The target was a DUF3052 domain-containing protein: MSQKSAVKPLDFKDGQIVQEFLWDQDVDEALREAVAEQTGNELVDEDYADLVDGAIIWWREDDGEVDDLTDCLVDATQNFAGPGVVWVITPKSALPGHVSPFTIESAAQVAGLHATSSVVVAPDWAGIRVQTRDRA

The starting binder was a nanobody (VHH), numbered sequentially along its chain: QVQLVESGGALVQPGGSLRLSCAASGRTISDFRMRWYRQAPGKEREWVAYISKSGDITLYEDSVKGRFTISRDDARNTVYLQMNSLKPEDTAVYYCAAVEVISGRQYTYWGQGTQVTVSS

In silico complex, binder last:
Amino acid sequence: MSQKSAVKPLDFKDGQIVQEFLWDQDVDEALREAVAEQTGNELVDEDYADLVDGAIIWWREDDGEVDDLTDCLVDATQNFAGPGVVWVITPKSALPGHVSPFTIESAAQVAGLHATSSVVVAPDWAGIRVQTRDRA
Amino acid sequence: QVQLVESGGALVQPGGSLRLSCAASGRTISDFRMRWYRQAPGKEREWVAYISKSGDITLYEDSVKGRFTISRDDARNTVYLQMNSLKPEDTAVYYCAAVEVISGRQYTYWGQGTQVTVSS
């Protein structure tokens, strides 16, 4: 039973610019709209060339292997204005196109990022939160 | 590069059926997710149907759901759109698109389109 404060699993904040990678017709439009409402900005696409605060990556098995996801994570974080978060969003484990959290965590580690466990973010989608590593 | 050529567009009466074909060359469609779009005069191009690389996932725009069926035949390097119960609102140029992901980047390739006209 959902509580009044169902904190969005995607933890972006008002005013942030969030870049979207690998959008296709299978995405959850309500999740995209929720991010845009939370930030007050429309998502920017892969061709956006300015600084961003975070990113979301829609990732399916047929999008590539772990090295391809690593490349996408590097590309997604290259334009971060500072420390930030990437959400990697993959079909849920029972659905076609699912990519295991282990694979996503492995790609994040190679990209120099820190990943958490998988969380359901939409009816057919799981998300893994990946953040930049702080340096003292 | 992949090249896409649509065919099968015609003039049909309301309630009729057509099958559109999208023949690919240069590359095999097994590397691509495939989509159909359409564009009516004076309107923006709109998405119609989608099929994954494996064919396990098909998706449709709400107005065509139950009437249109996308399929792929990787051996013939061709994608199809079976259109049944056609309505005047389906009148448009229909475009095939192929989408691949290379190193985490998405690339889209378009065909030239084929005209479908639904009119009495």

All structures and binding outcomes here were predicted by computer, and none was measured.

The complex with the binder bearing S103→K was likely no tighter or looser than with the starting design, which remained the incumbent. In CDR3, serine had rested against target D71, while lysine only grazed target D68 and D71. The added positive charge found no salt bridge despite its acidic neighbours.

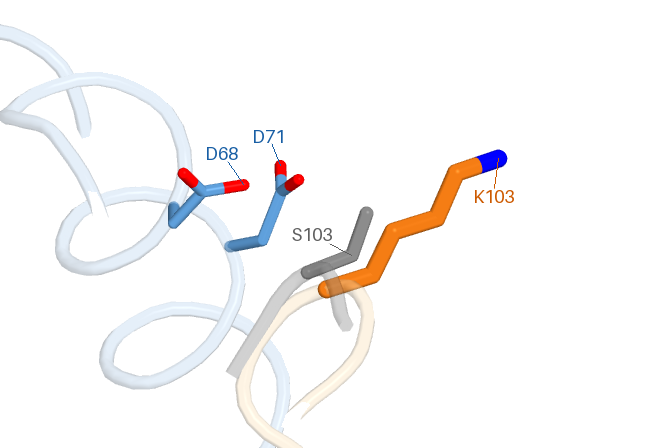
S103→K beside target D68 and D71, with the old side chain in gray, the new one in orange and target residues in blue. The close-ups each come from a single predicted structure, whose polar contacts are dashed; a bond that most other predictions lack is treated as absent in the text.

K53→R/S103→R, when placed in the incumbent, left predicted binding where it was. At CDR2 position 53, arginine reproduced lysine's packing and backbone-mediated hydrogen bonds with target D62. Binder R103 added a salt bridge to target D71, perhaps worth little once the cost of stripping water from the charges was paid.

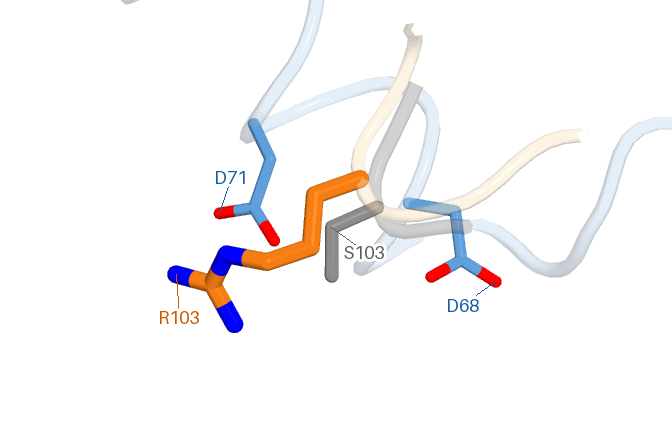
S103→R beside target D68 and D71.

Under the K53→R/V99→T variant, interaction with the target was predicted to be unaffected. Arginine again held target D62 as lysine had, and CDR3 position 99 made no lasting target contact as either valine or threonine. A hydrogen bond appeared between binder Q106 and target E46, without evident benefit.

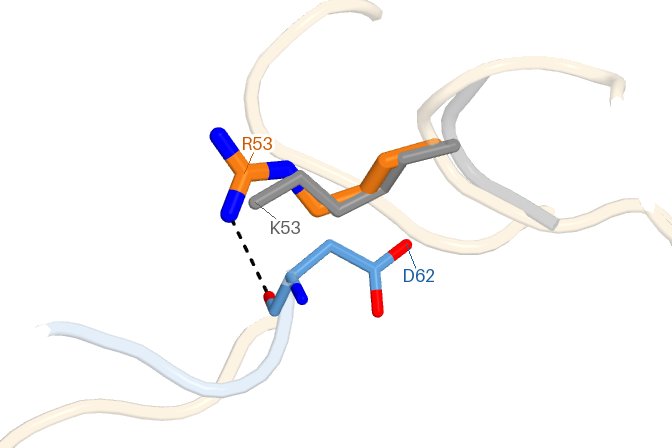
K53→R beside target D62.

Given S103→Y/Q106→Y, the model expected diminished binding. Binder Y103 lay against target D71, as serine had. Further along CDR3, Q106 had touched target L22 and hydrogen-bonded to the W23 backbone; tyrosine bonded to the L22 backbone instead and spread over target L22, W23 and D24. Losing the original hydrogen bond may have outweighed the broader packing, though neither edit was tested alone.

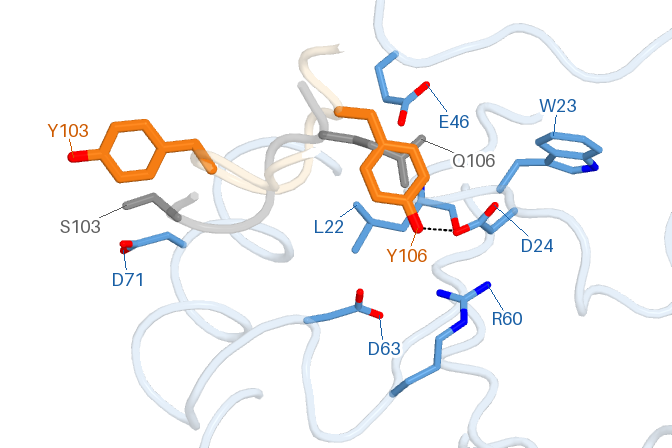
S103→Y/Q106→Y among target residues including L22, W23, D24 and D71.

With S103→G, the complex was likely about as tight as the incumbent's. Serine's packing on target D71 gave way to a hydrogen bond from the glycine backbone to target D68, suggesting that a side chain here was dispensable.

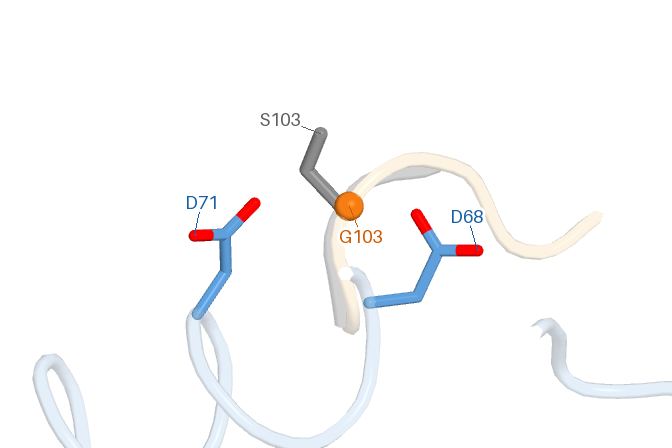
S103→G beside target D68 and D71.

Placing K53→R/G104→N in the incumbent shifted predicted binding very unfavorably. In CDR3, G104 had lightly brushed target L22, W59, D68 and C72, but the variant could not be placed reliably on the target. Since K53→R had appeared harmless before, suspicion fell on asparagine, whose polar amide may have suited this partly hydrophobic spot poorly.

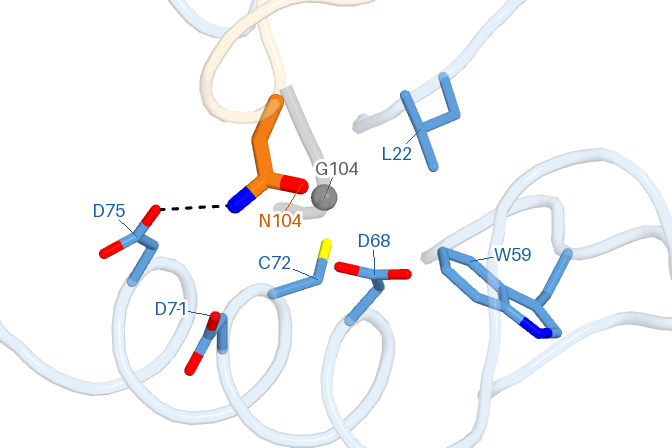
G104→N among target residues including L22, W59, D68 and C72.

Under G104→R, interaction was predicted to be strongly disfavored. No trustworthy bound arrangement emerged, so there were no new contacts to examine. Nearby target acids such as D68 were apparently not enough to make a long, positively charged side chain acceptable in place of glycine.

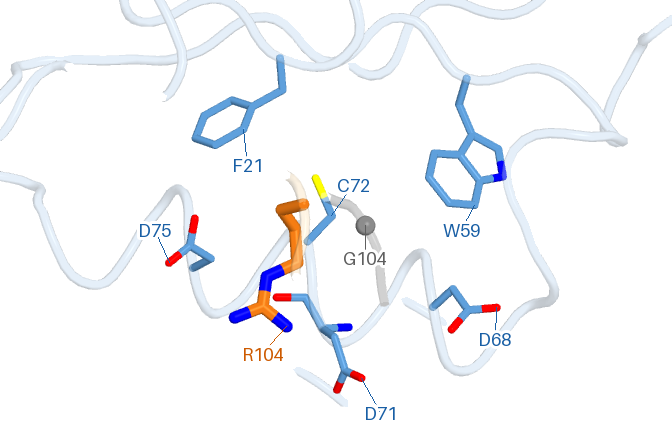
G104→R among target residues including F21, W59, D68 and D75.

Given S103→Y/R105→Y, the model expected greatly diminished binding and settled on no dependable complex. In CDR3, R105 had formed a salt bridge with target D75 and a hydrogen bond to the target E46 backbone. Position 103 had tolerated very different residues, so losing the arginine was the likelier cause, although both variants containing Y103 had fared poorly.

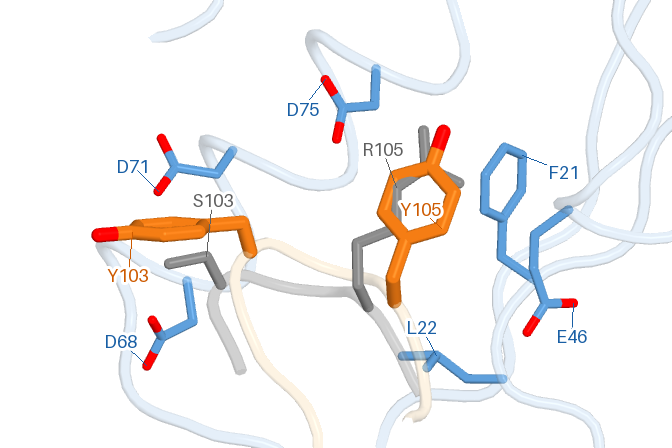
S103→Y/R105→Y among target residues including E46, D71 and D75.

The complex with the binder bearing F32→Y/S103→K was likely tighter, and this variant became the incumbent. Binder K103 leaned on target D71 as serine had, and CDR1 position 32 had no persistent target contact before or after. Because S103→K alone had been neutral, Y32 seemed to matter, by itself or together with the lysine. The contacts did not explain the gain.

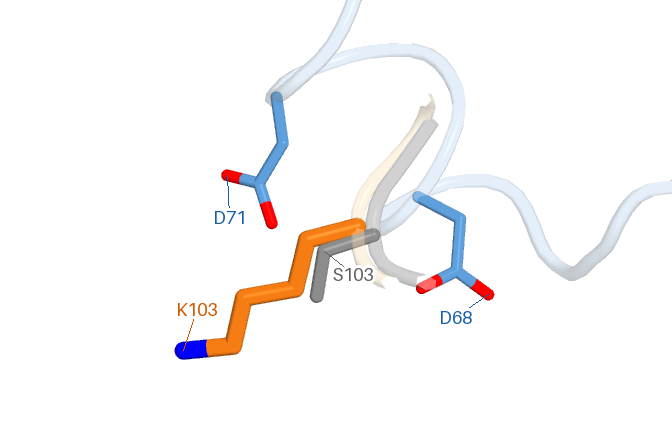
S103→K beside target D68 and D71.

K53→R/G104→L, placed in the new incumbent, left predicted binding about where it was and was not kept. Binder R53 preserved the contacts with target D62. Where glycine had only skimmed the surface, L104 nestled against target F21, I57, C72, D75 and A76, while the binder's Q106 backbone lost a hydrogen bond to target E46. This largely hydrophobic patch seemed to accept leucine far more readily than asparagine or arginine.

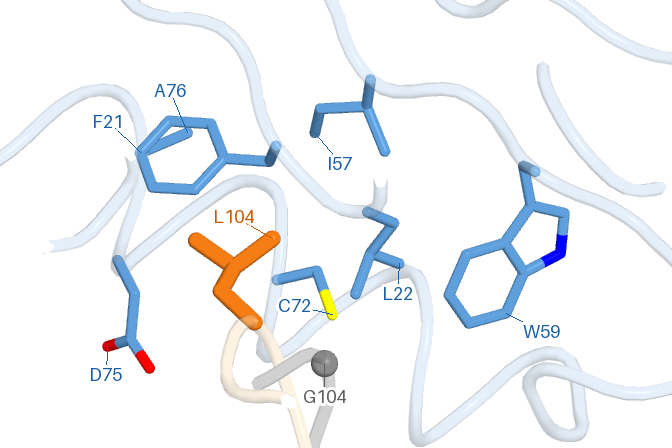
G104→L among target residues including F21, I57, C72, D75 and A76.

Under Y50→Q/R105→E, interaction was predicted to be disfavored. In CDR2, tyrosine's packing on target D24 and Q25 was replaced by a glutamine hydrogen bond to D24. Binder E105 gave up arginine's bonds to target E46 and D75 and put a negative charge near D75. Binder R33 also lost its packing on target D24, and Q106 its backbone bond to target E46. Charge repulsion was a plausible cause, though the edits were not separated.

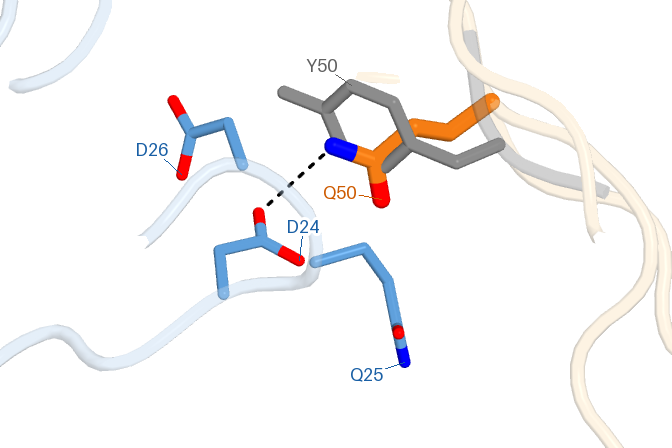
Y50→Q beside target D24, Q25 and D26.

Given I57→F/G104→L, the model expected improved binding, and both edits were carried forward. In CDR2, the binder's I57 had touched target P96, whereas phenylalanine lay against target D26. Binder L104 again reached target F21, I57, C72, D75 and A76. The added packing apparently outweighed the loss of binder R33's packing on target D24 and Q106's backbone bond to target E46. Leucine had brought no gain alongside K53→R, hinting that phenylalanine or the combination mattered.

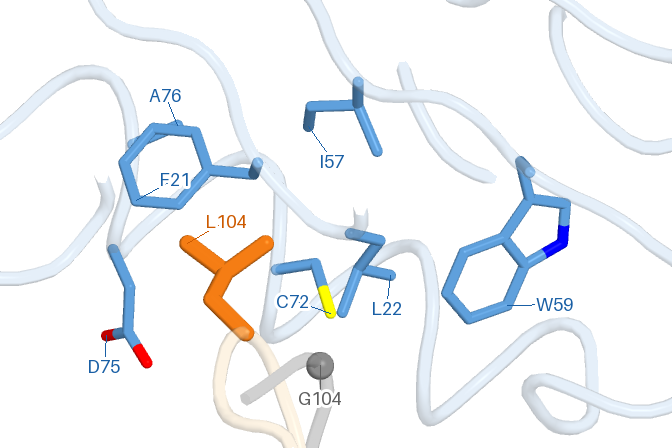
G104→L among target residues including F21, I57, C72, D75 and A76.

With Y50→I, the complex was likely tighter than the incumbent's, and this variant took its place. Tyrosine had been resting on target D24; isoleucine sat against target Q25, and the binder's framework residue W47 gained a hydrogen bond to that same glutamine. A smaller hydrophobic side chain may have let Q25 settle more snugly against the binder.

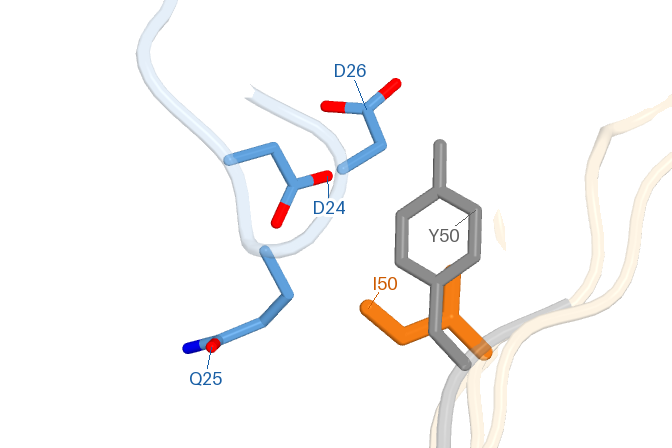
Y50→I beside target D24, Q25 and D26.

R33→E, when placed in the incumbent, shifted predicted binding sharply for the worse. In CDR1, R33 had formed salt bridges with target D24 and D63 and touched D62, despite lying near target R60. The variant had no reliable binding geometry, probably because glutamate both removed the bridges and faced a cluster of negative charges.

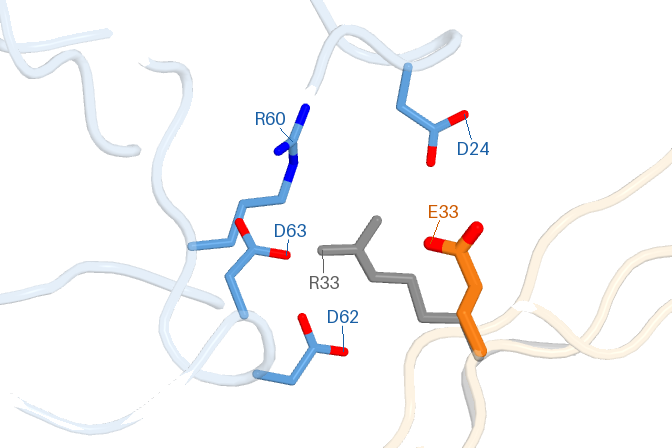
R33→E laid onto the earlier design's pose, with target D24, R60, D62 and D63.

Under I50→L/D56→L, interaction was predicted to be unaffected, and the incumbent stayed. Binder L50 kept isoleucine's contact with target Q25, although the hydrogen bond from binder W47 disappeared. In CDR2, D56 had pressed against target P96, which leucine scarcely reached. Either these losses were minor, or removing an acid near an acidic target offset them.

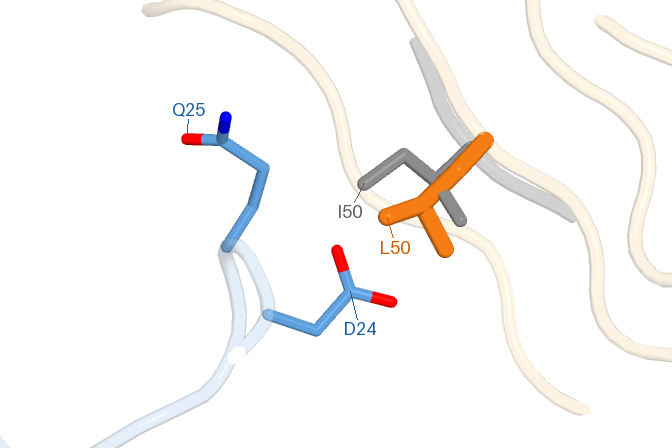
I50→L beside target D24 and Q25.

Given L59→A/L104→V, the model expected much weaker binding. In CDR2, L59 had covered target Q25 and D26, whereas alanine made no stable contact. Binder V104 still met target F21, C72 and D75 but fell short of target I57 and A76, and binder V101 came away from target D63. Both edits removed packing, so either or both could have caused the drop.

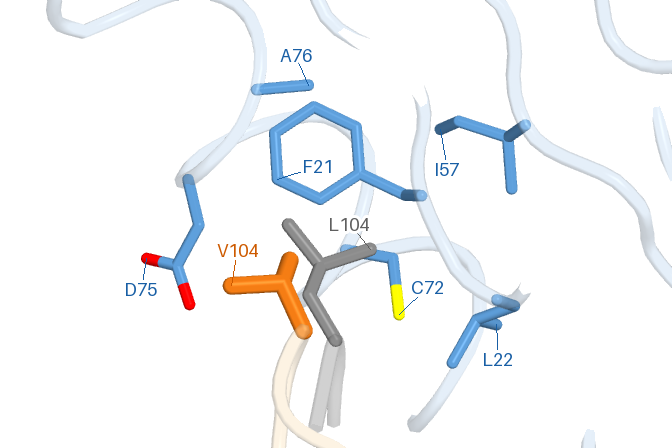
L104→V among target residues including F21, I57, C72, D75 and A76.

The complex with the binder bearing R33→Q/I50→R was likely far looser than the incumbent's, and its structure could not be modelled with confidence. Neutral glutamine could not replace R33's salt bridges to target D24 and D63, while arginine put a long, charged side chain where I50 had met target Q25. The result echoed R33→E, but the share of each edit was unknown.

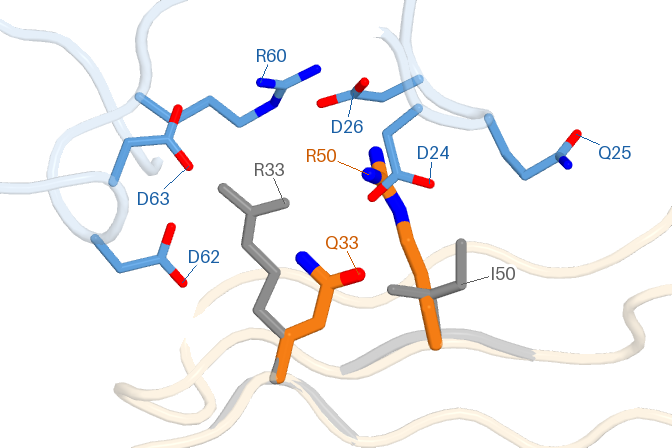
R33→Q/I50→R laid onto the earlier design's pose, with target residues including D24, Q25, D62 and D63.

Placing I50→L/L104→E in the incumbent shifted predicted binding unfavorably. Binder L50 again kept contact with target Q25 while the W47 hydrogen bond was lost. Binder E104 still touched target F21 and D75, but lost target I57, C72 and A76 and brought its charge close to D75. As I50→L had been tolerated earlier, reduced packing and repulsion at position 104 were the likelier explanation.

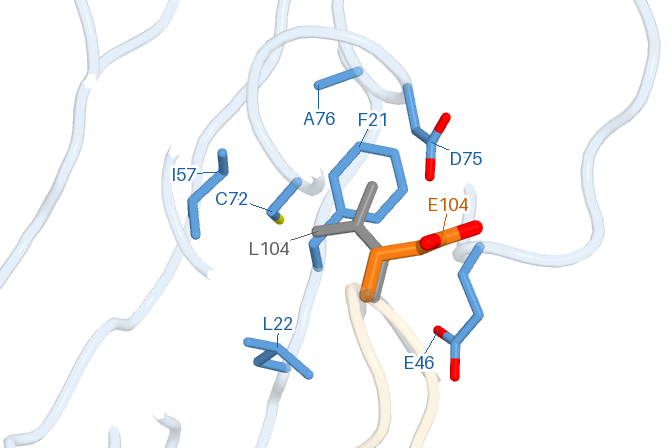
L104→E among target residues including F21, I57, C72, D75 and A76.

The best design overall carried F32→Y/Y50→I/I57→F/S103→K/G104→L. It had a confidently modelled interface and was predicted to bind far better than the starting nanobody.

Its sequence was: QVQLVESGGALVQPGGSLRLSCAASGRTISDYRMRWYRQAPGKEREWVAIISKSGDFTLYEDSVKGRFTISRDDARNTVYLQMNSLKPEDTAVYYCAAVEVIKLRQYTYWGQGTQVTVSS

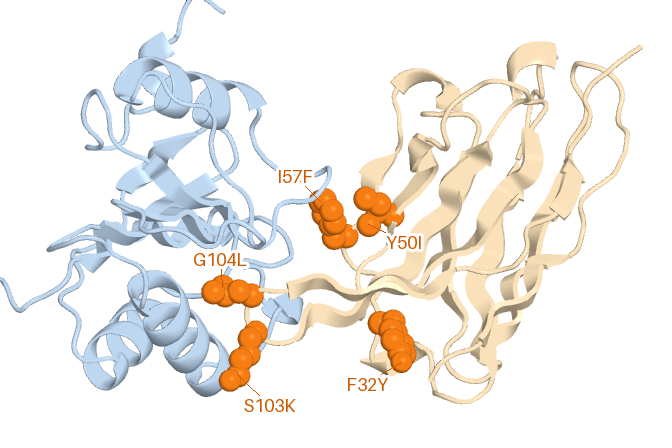
The final complex, with the target in pale blue, the binder in pale orange and side chains that differ from the start as orange spheres.

The predictions favored a binder that met this target's acids with positive charge. Binder R33 bridged target D24 and D63, and R105 held the target E46 backbone while pairing with D75 or, in the final design, D47. Binder R35, never varied, also bridged target D24, and either lysine or arginine served at position 53 against target D62.

Around those charges, the predictions favored well-fitted hydrophobic side chains: leucine at binder position 104 against target F21, I57, C72 and A76, isoleucine or perhaps leucine at 50 against target Q25, and binder F57 and L59 over the target's Q25–D26 stretch. Binder Q106, bonded to the target W23 backbone, appeared worth keeping. Position 103 accepted small or basic residues, and Y32 accompanied a gain without steady target contact. The changes to avoid, several seen only in paired edits, were replacing binder R33 or R105, putting polar or charged residues at 104, introducing tyrosines at both 103 and 106, and shortening L59 and L104 together.